The target was the bacterial phosphocarrier protein HPr.

Target sequence: MIRKTIVIVNTLGMHARPATMIVKAATKYRSDFRLIKGDTEINGKSIMGVMTLAAEFGSELELVADGVDEEFLINEISELFASKFGEE

Starting minibinder sequence: MSAEDRAERALVRFIREKLPRRLGTEEERERFAEEFERRFGPAEDSVPEDGNTALFFEIHAEVVAELAPDLAPEARALAAEYKEAVRRR

In silico complex, binder last:
């Protein structure tokens, strides 16, 4: 199991496009994937779950991956956040 | 903030605030999420990545119309608002 904290750095935060990118990337992996903001934990492979997290610019999220390919999952998701989902 | 950004923020507020209250129970909210994902996943494969947001709005409005029909006019208005914002870009 890997836990990693990231900060949302894209100006628009978590909206439909980043949410779909996260879910599409995560569903390629066998590992379980969760996103945590404060006391709220959601399934990182659920588009509606990711959307309801409503994470804004500057928010801290915890990424949690647990499975055989957890390291690859975490790395790809981290890269999406770091690249700002191709946004400003 | 662009018109597209405003439309997306309005959708997020709807999904986070109004829709969950209307659905009422955790079971109903989960059923909504499952139905949305069942439709969106396959449909997403048939559109370019740039079209995913418009598709999201459309599928969302369809599922609202089936599972929370009293909110359907608002969900369709959100989808129409996004489509208009993209057209005027």

All structures and binding outcomes described here were computed, and none was measured.

## Round 1: G51P

Binder G51, in helix 3, had no consistent contact with the target. Its substitution by proline was predicted to be neutral, and the starting design remained the current lead. P51 did not engage HPr either, which suggested that this site could accept a more rigid backbone without disturbing the interface.

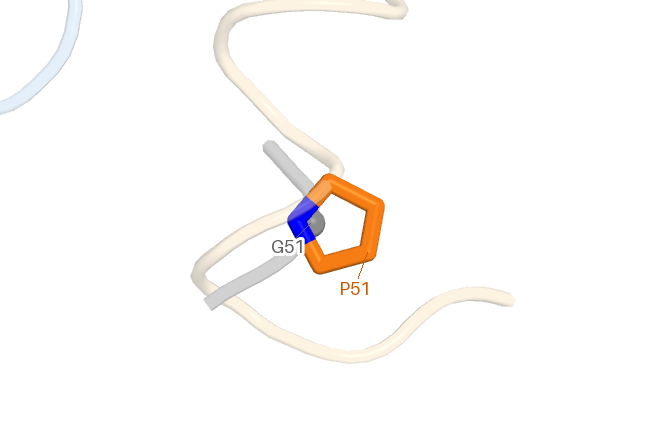
G51P, with the old residue in gray and the new one in orange; target residues, blue in close-ups, are too distant to appear here. Only one of the repeated predictions is pictured each time, with dashes for its possible hydrogen bonds; the text counts only contacts that most of the models share.

## Round 2: R16W

In helix 1, binder R16 rested against target A54 and lay near the like charge of target K37. The R16W variant was predicted to bind more weakly and was set aside. It could not be placed on the target with confidence, so no contacts could be assigned to W16, and the cause of the loss remained unclear.

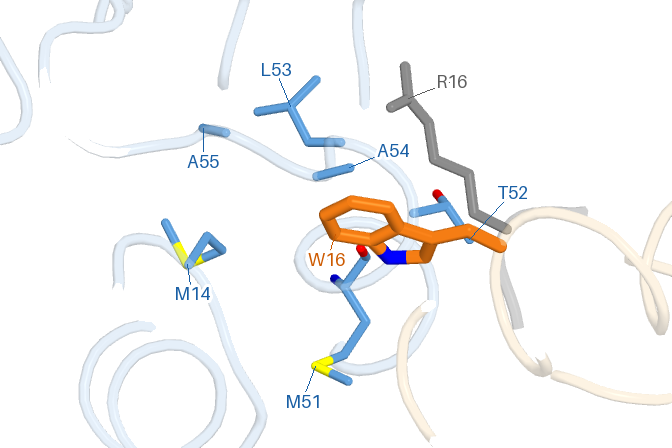
R16W, superimposed on the pose of the earlier design, with target M14, M51, T52, L53, A54 and A55.

## Round 3: E37D

Binder E37, in helix 2, lay against target S46 and hydrogen-bonded to that residue and to the backbone of target I47. E37D was predicted to strengthen binding, and the variant became the current lead. D37 kept the same interactions, while binder I15 gained contact with target M51. The shorter side chain may have let the binder settle slightly differently, although its own contacts did not explain the gain.

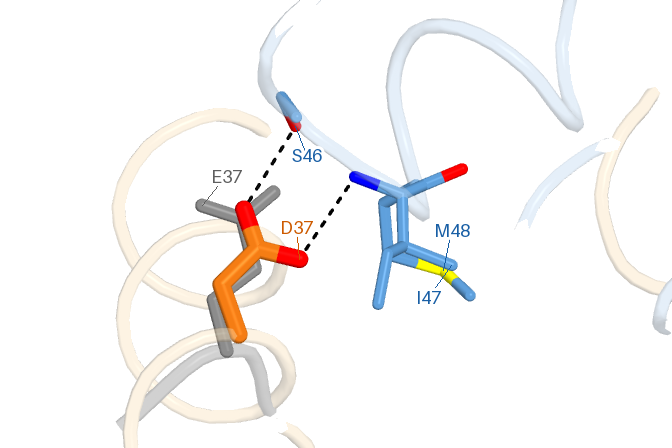
E37D beside target S46, I47 and M48.

## Round 4: R9L+F40Y

Binder R9, in helix 1, hydrogen-bonded to the backbone of target L12, and binder F40, in helix 2, sat against target T20 and I47. Together, R9L+F40Y were predicted to be beneficial, and both were carried forward.

L9 made nonpolar contact with target L12 in place of the hydrogen bond. Y40 preserved the ring's packing and added a hydrogen bond to target T20. Elsewhere, binder D37 gained a hydrogen bond to the backbone of target M48, binder E44 came against target T20 and K24, and binder R16 lost a contact with target T52. Both substitutions plausibly suited their partners, pairing leucine with leucine and hydroxyl with hydroxyl, but neither was tested alone.

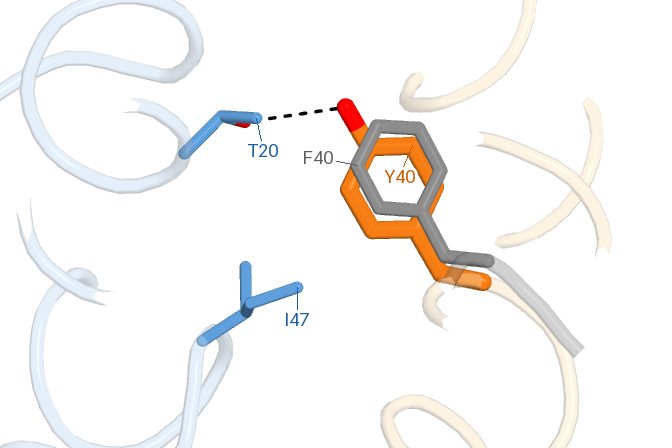
F40Y with target T20 and I47.

## Round 5: I15M

Binder I15, in helix 1, nestled against target M48, M51 and T52. I15M was predicted to weaken binding greatly and was not retained. M15 still reached both methionines but not T52, and binder F56 lost contact with target M48. The compact, branched isoleucine probably supported this hydrophobic cluster in a way that the longer, more flexible methionine could not.

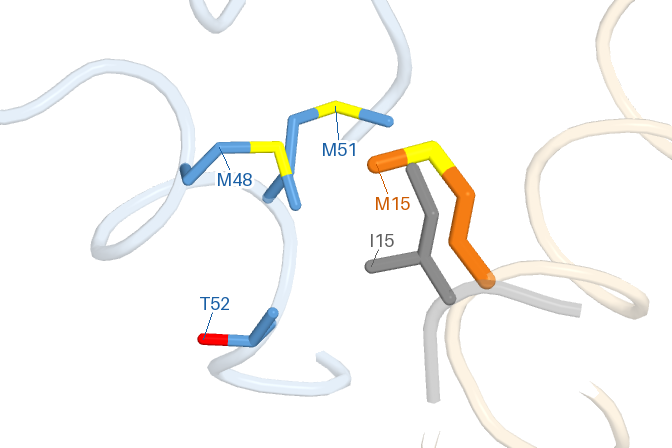
I15M with target M48, M51 and T52.

## Round 6: E8I

Binder E8, in helix 1, lay against target H15 and formed a hydrogen bond with it. The E8I variant was predicted to bind more tightly and took over as the current lead. I8 gave up the hydrogen bond but stayed against the histidine, and binder D37 gained packing with target I47. That bond was apparently dispensable, perhaps because it did not repay the cost of stripping water from a carboxylate.

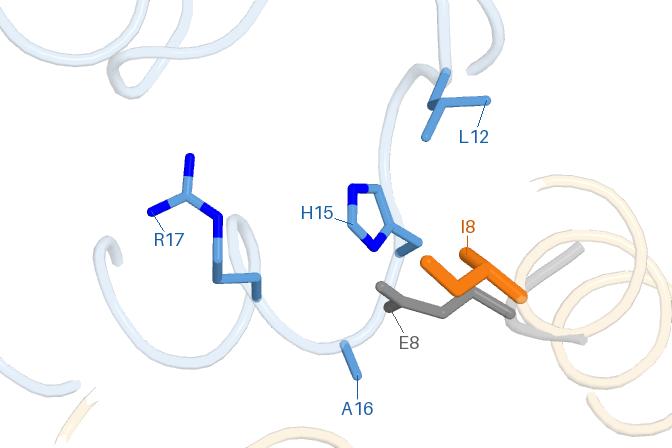
E8I near target L12, H15, A16 and R17.

## Round 7: I8N

The newly introduced binder I8, in contact with target H15, was next changed to asparagine. I8N was predicted to be advantageous and was kept. N8 also leaned on H15, without a hydrogen bond, while packing was lost between binder D37 and target I47 and between binder E44 and target K24. These contacts did not account for the gain. Since both isoleucine and asparagine fared better than glutamate, the site may favor a shorter, uncharged side chain, with no need for hydrophobicity.

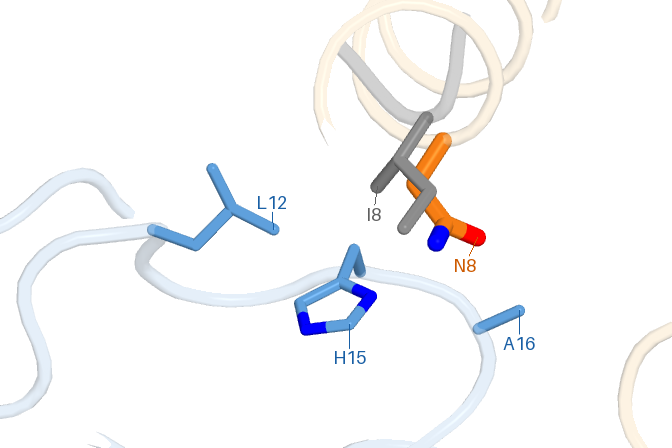
I8N near target L12, H15 and A16.

## Round 8: A33Y+D37E

In helix 2, binder A33 touched target M48, while binder D37 sat against target S46 and hydrogen-bonded to it and to the backbone of target I47 and M48. A33Y+D37E was predicted to leave binding about the same, so the current lead stood.

Y33 remained on M48, and E37 kept the hydrogen bonds while adding packing with I47. Binder R16 lost a salt bridge to target E56 that was present in the current lead. Given round 3, the tyrosine might have offset a cost of restoring glutamate, but the two effects could not be separated.

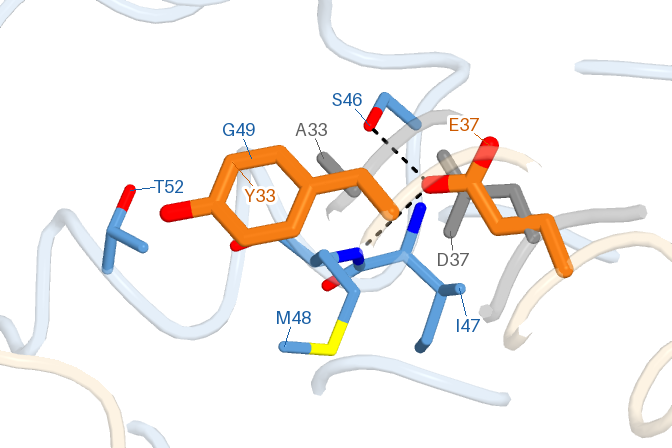
A33Y+D37E with target S46, I47, M48, G49 and T52.

## Round 9: D37H

Histidine was substituted for binder D37, the hydrogen-bonding partner of target S46 and of the target backbone at I47 and M48. D37H was predicted to be tolerated, with no advantage, and aspartate stayed. H37 lost those bonds and only grazed target K45 and I47. A carboxylate generally suits a serine hydroxyl and exposed backbone amides, yet these interactions appeared not to be essential. The contacts did not reveal what compensated for them.

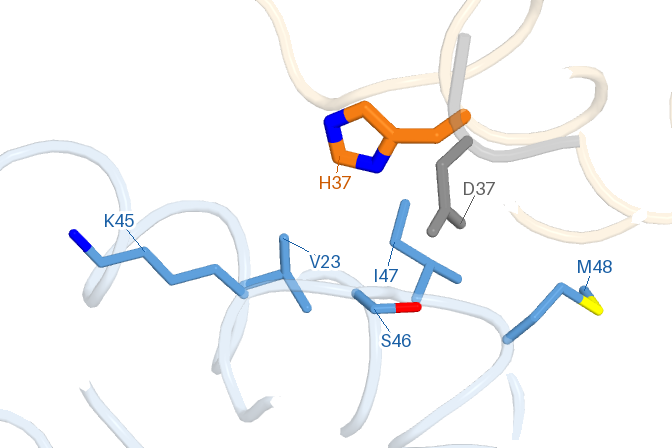
D37H with target V23, K45, S46, I47 and M48.

## Round 10: R16W in a different background

In the current lead, binder R16 contacted target A54 and formed a salt bridge with target E56. This time R16W was predicted to be neutral, and it was not adopted. W16 kept the A54 contact without the salt bridge, and binder E44 regained packing with target K24. The contrast with round 2 suggested that the effect depended on the rest of the interface, which may by now have been better able to hold its pose.

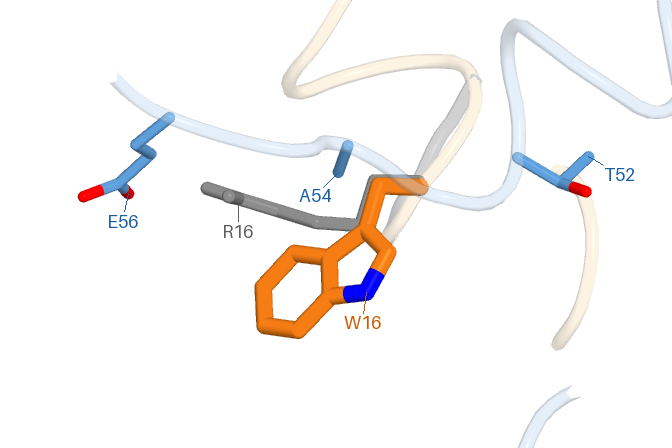
R16W with target T52, A54 and E56.

## Round 11: F36Y

The ring of binder F36, in helix 2, lay against target I47 and M48. F36Y was predicted to be severely damaging, and phenylalanine was retained. Y36 touched the same residues, and binder T53 gained contact with target A16. However, binder A33 parted from target M48, binder Y40 lost its hydrogen bond to target T20, and binder R16 lost its salt bridge to target E56. The added hydroxyl probably fitted poorly in this nonpolar environment and shifted the binder, whereas the same group at position 40 had found a polar partner.

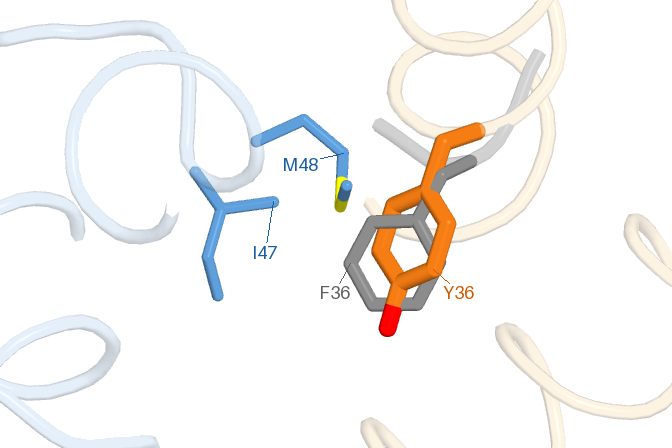
F36Y against target I47 and M48.

## Round 12: D5M

Binder D5, early in helix 1, contacted target L12. With D5M, the design was predicted to bind far more weakly, and the current lead was unchanged. M5 still met L12, and binder E44 gained packing with target K24, so the contacts offered no explanation. Aspartate near the amino terminus of a helix often stabilizes it, and such a role may have been lost.

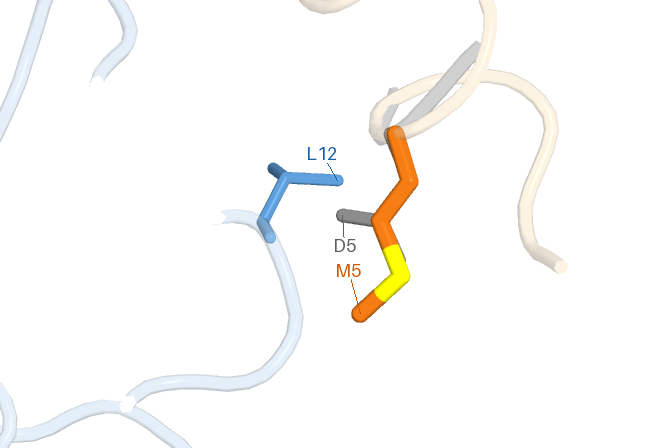
D5M beside target L12.

## Round 13: A33K

Lysine replaced binder A33, whose methyl group touched target M48. A33K was predicted neither to strengthen nor to weaken binding and was not carried forward. K33 extended across target M48, G49 and T52, and binder I15 picked up contact with target T52. The position seemed to have room for a long side chain, but the extra contact may only have balanced the cost of restraining it.

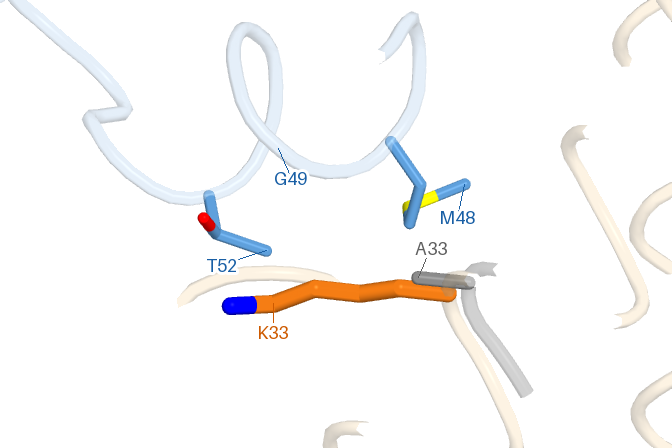
A33K with target M48, G49 and T52.

## Round 14: L9M

Binder L9 rested on L12, in a loop of the target. The substitution L9M was predicted to be neutral, leaving leucine in the current lead. M9 made the same contact, consistent with a site that accepted nonpolar side chains of similar size whether branched or not.

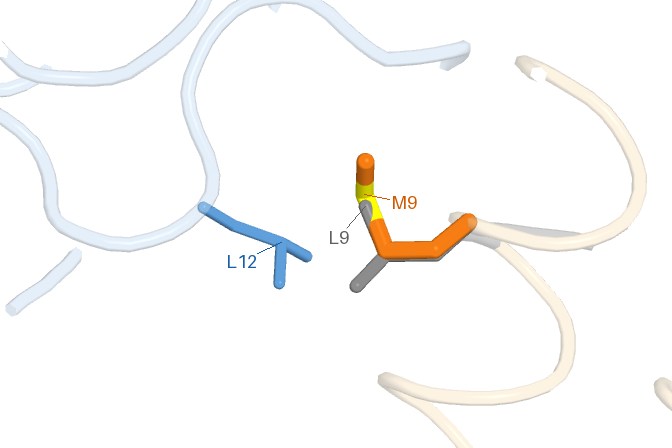
L9M beside target L12.

## Round 15: D5I+R16Y

Binder D5 touched target L12, while binder R16 contacted target A54 and paired with target E56. D5I+R16Y was predicted to be strongly deleterious and was discarded.

I5 and Y16 remained against L12 and A54, respectively, but the salt bridge disappeared and binder L9 lost contact with target L12. Binder N8 gained a hydrogen bond to target H15, and binder E44 gained packing with target K24. Neither substitution was isolated, although rounds 10 and 12 made removal of the aspartate the more plausible cause.

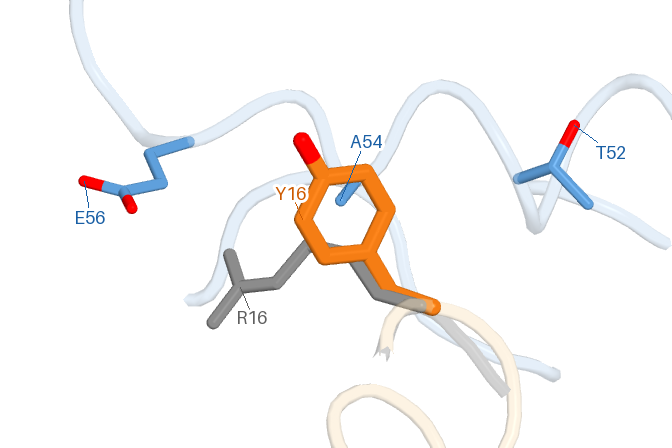
R16Y with target T52, A54 and E56.

## Round 16: L9A

Binder L9, in contact with target L12, was shortened to alanine. L9A was predicted to weaken binding and was not kept. A9 made no lasting contact with HPr, although binder E44 gained packing with target K24. Taken with L9M, this suggested that position 9 needed enough nonpolar length to reach the target leucine.

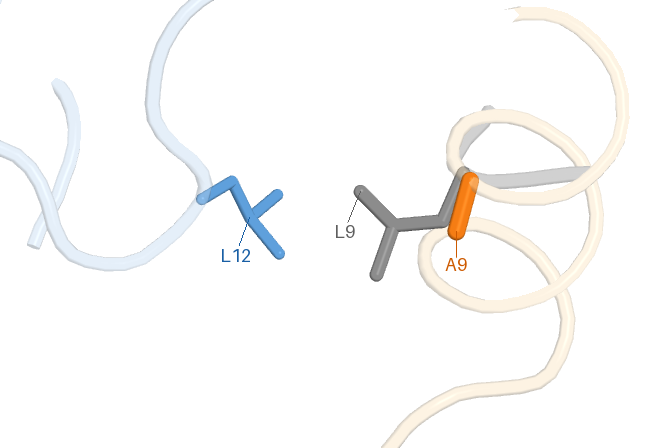
L9A near target L12.

## The best design and what the predictions favored

The best design was the one obtained in round 7, which differed from the start by E8N+R9L+E37D+F40Y. It was predicted to bind far more tightly than the starting design, and its interface was modelled with confidence.

Final sequence: MSAEDRANLALVRFIREKLPRRLGTEEERERFAEEFDRRYGPAEDSVPEDGNTALFFEIHAEVVAELAPDLAPEARALAAEYKEAVRRR

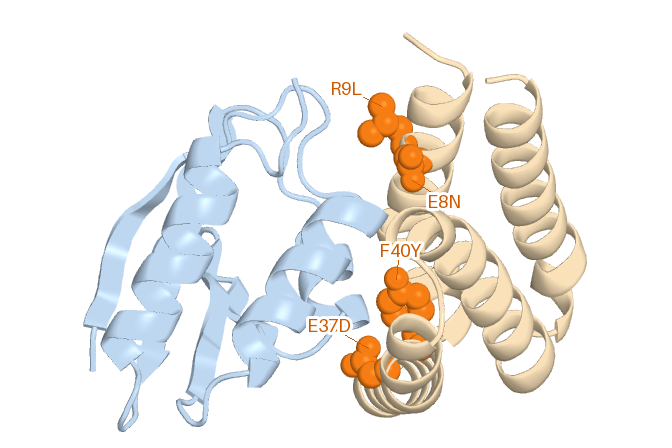
The final complex, with the target in pale blue, the binder in pale orange and the side chains that differ from the start as orange spheres.

The predictions favored a closely fitted hydrophobic core over target I47, M48 and M51, supplied by binder I15, F32, A33, F36 and F56. Isoleucine at 15 and phenylalanine at 36 were strongly preferred to the similar residues tried, whereas position 33 accepted larger side chains. F32 and F56 were not varied, nor were binder V12, against target H15 and A54, and binder E44, which formed a salt bridge with target K24.

Around this core, the favored binder had aspartate at 5, an uncharged residue at 8 facing target H15 (asparagine was the best tried), and leucine or methionine at 9 against target L12. Tyrosine at 40 offered a hydrogen bond to target T20, although its predicted benefit was seen only together with R9L. Aspartate at 37, facing target S46, was preferred to glutamate when changed alone, but histidine did about as well. Arginine at 16 paired with target E56, though that salt bridge appeared dispensable.

The predictions argued against a hydroxyl on the ring at binder position 36, methionine at 15, a hydrophobic replacement at 5, and a side chain at 9 too short to reach the target.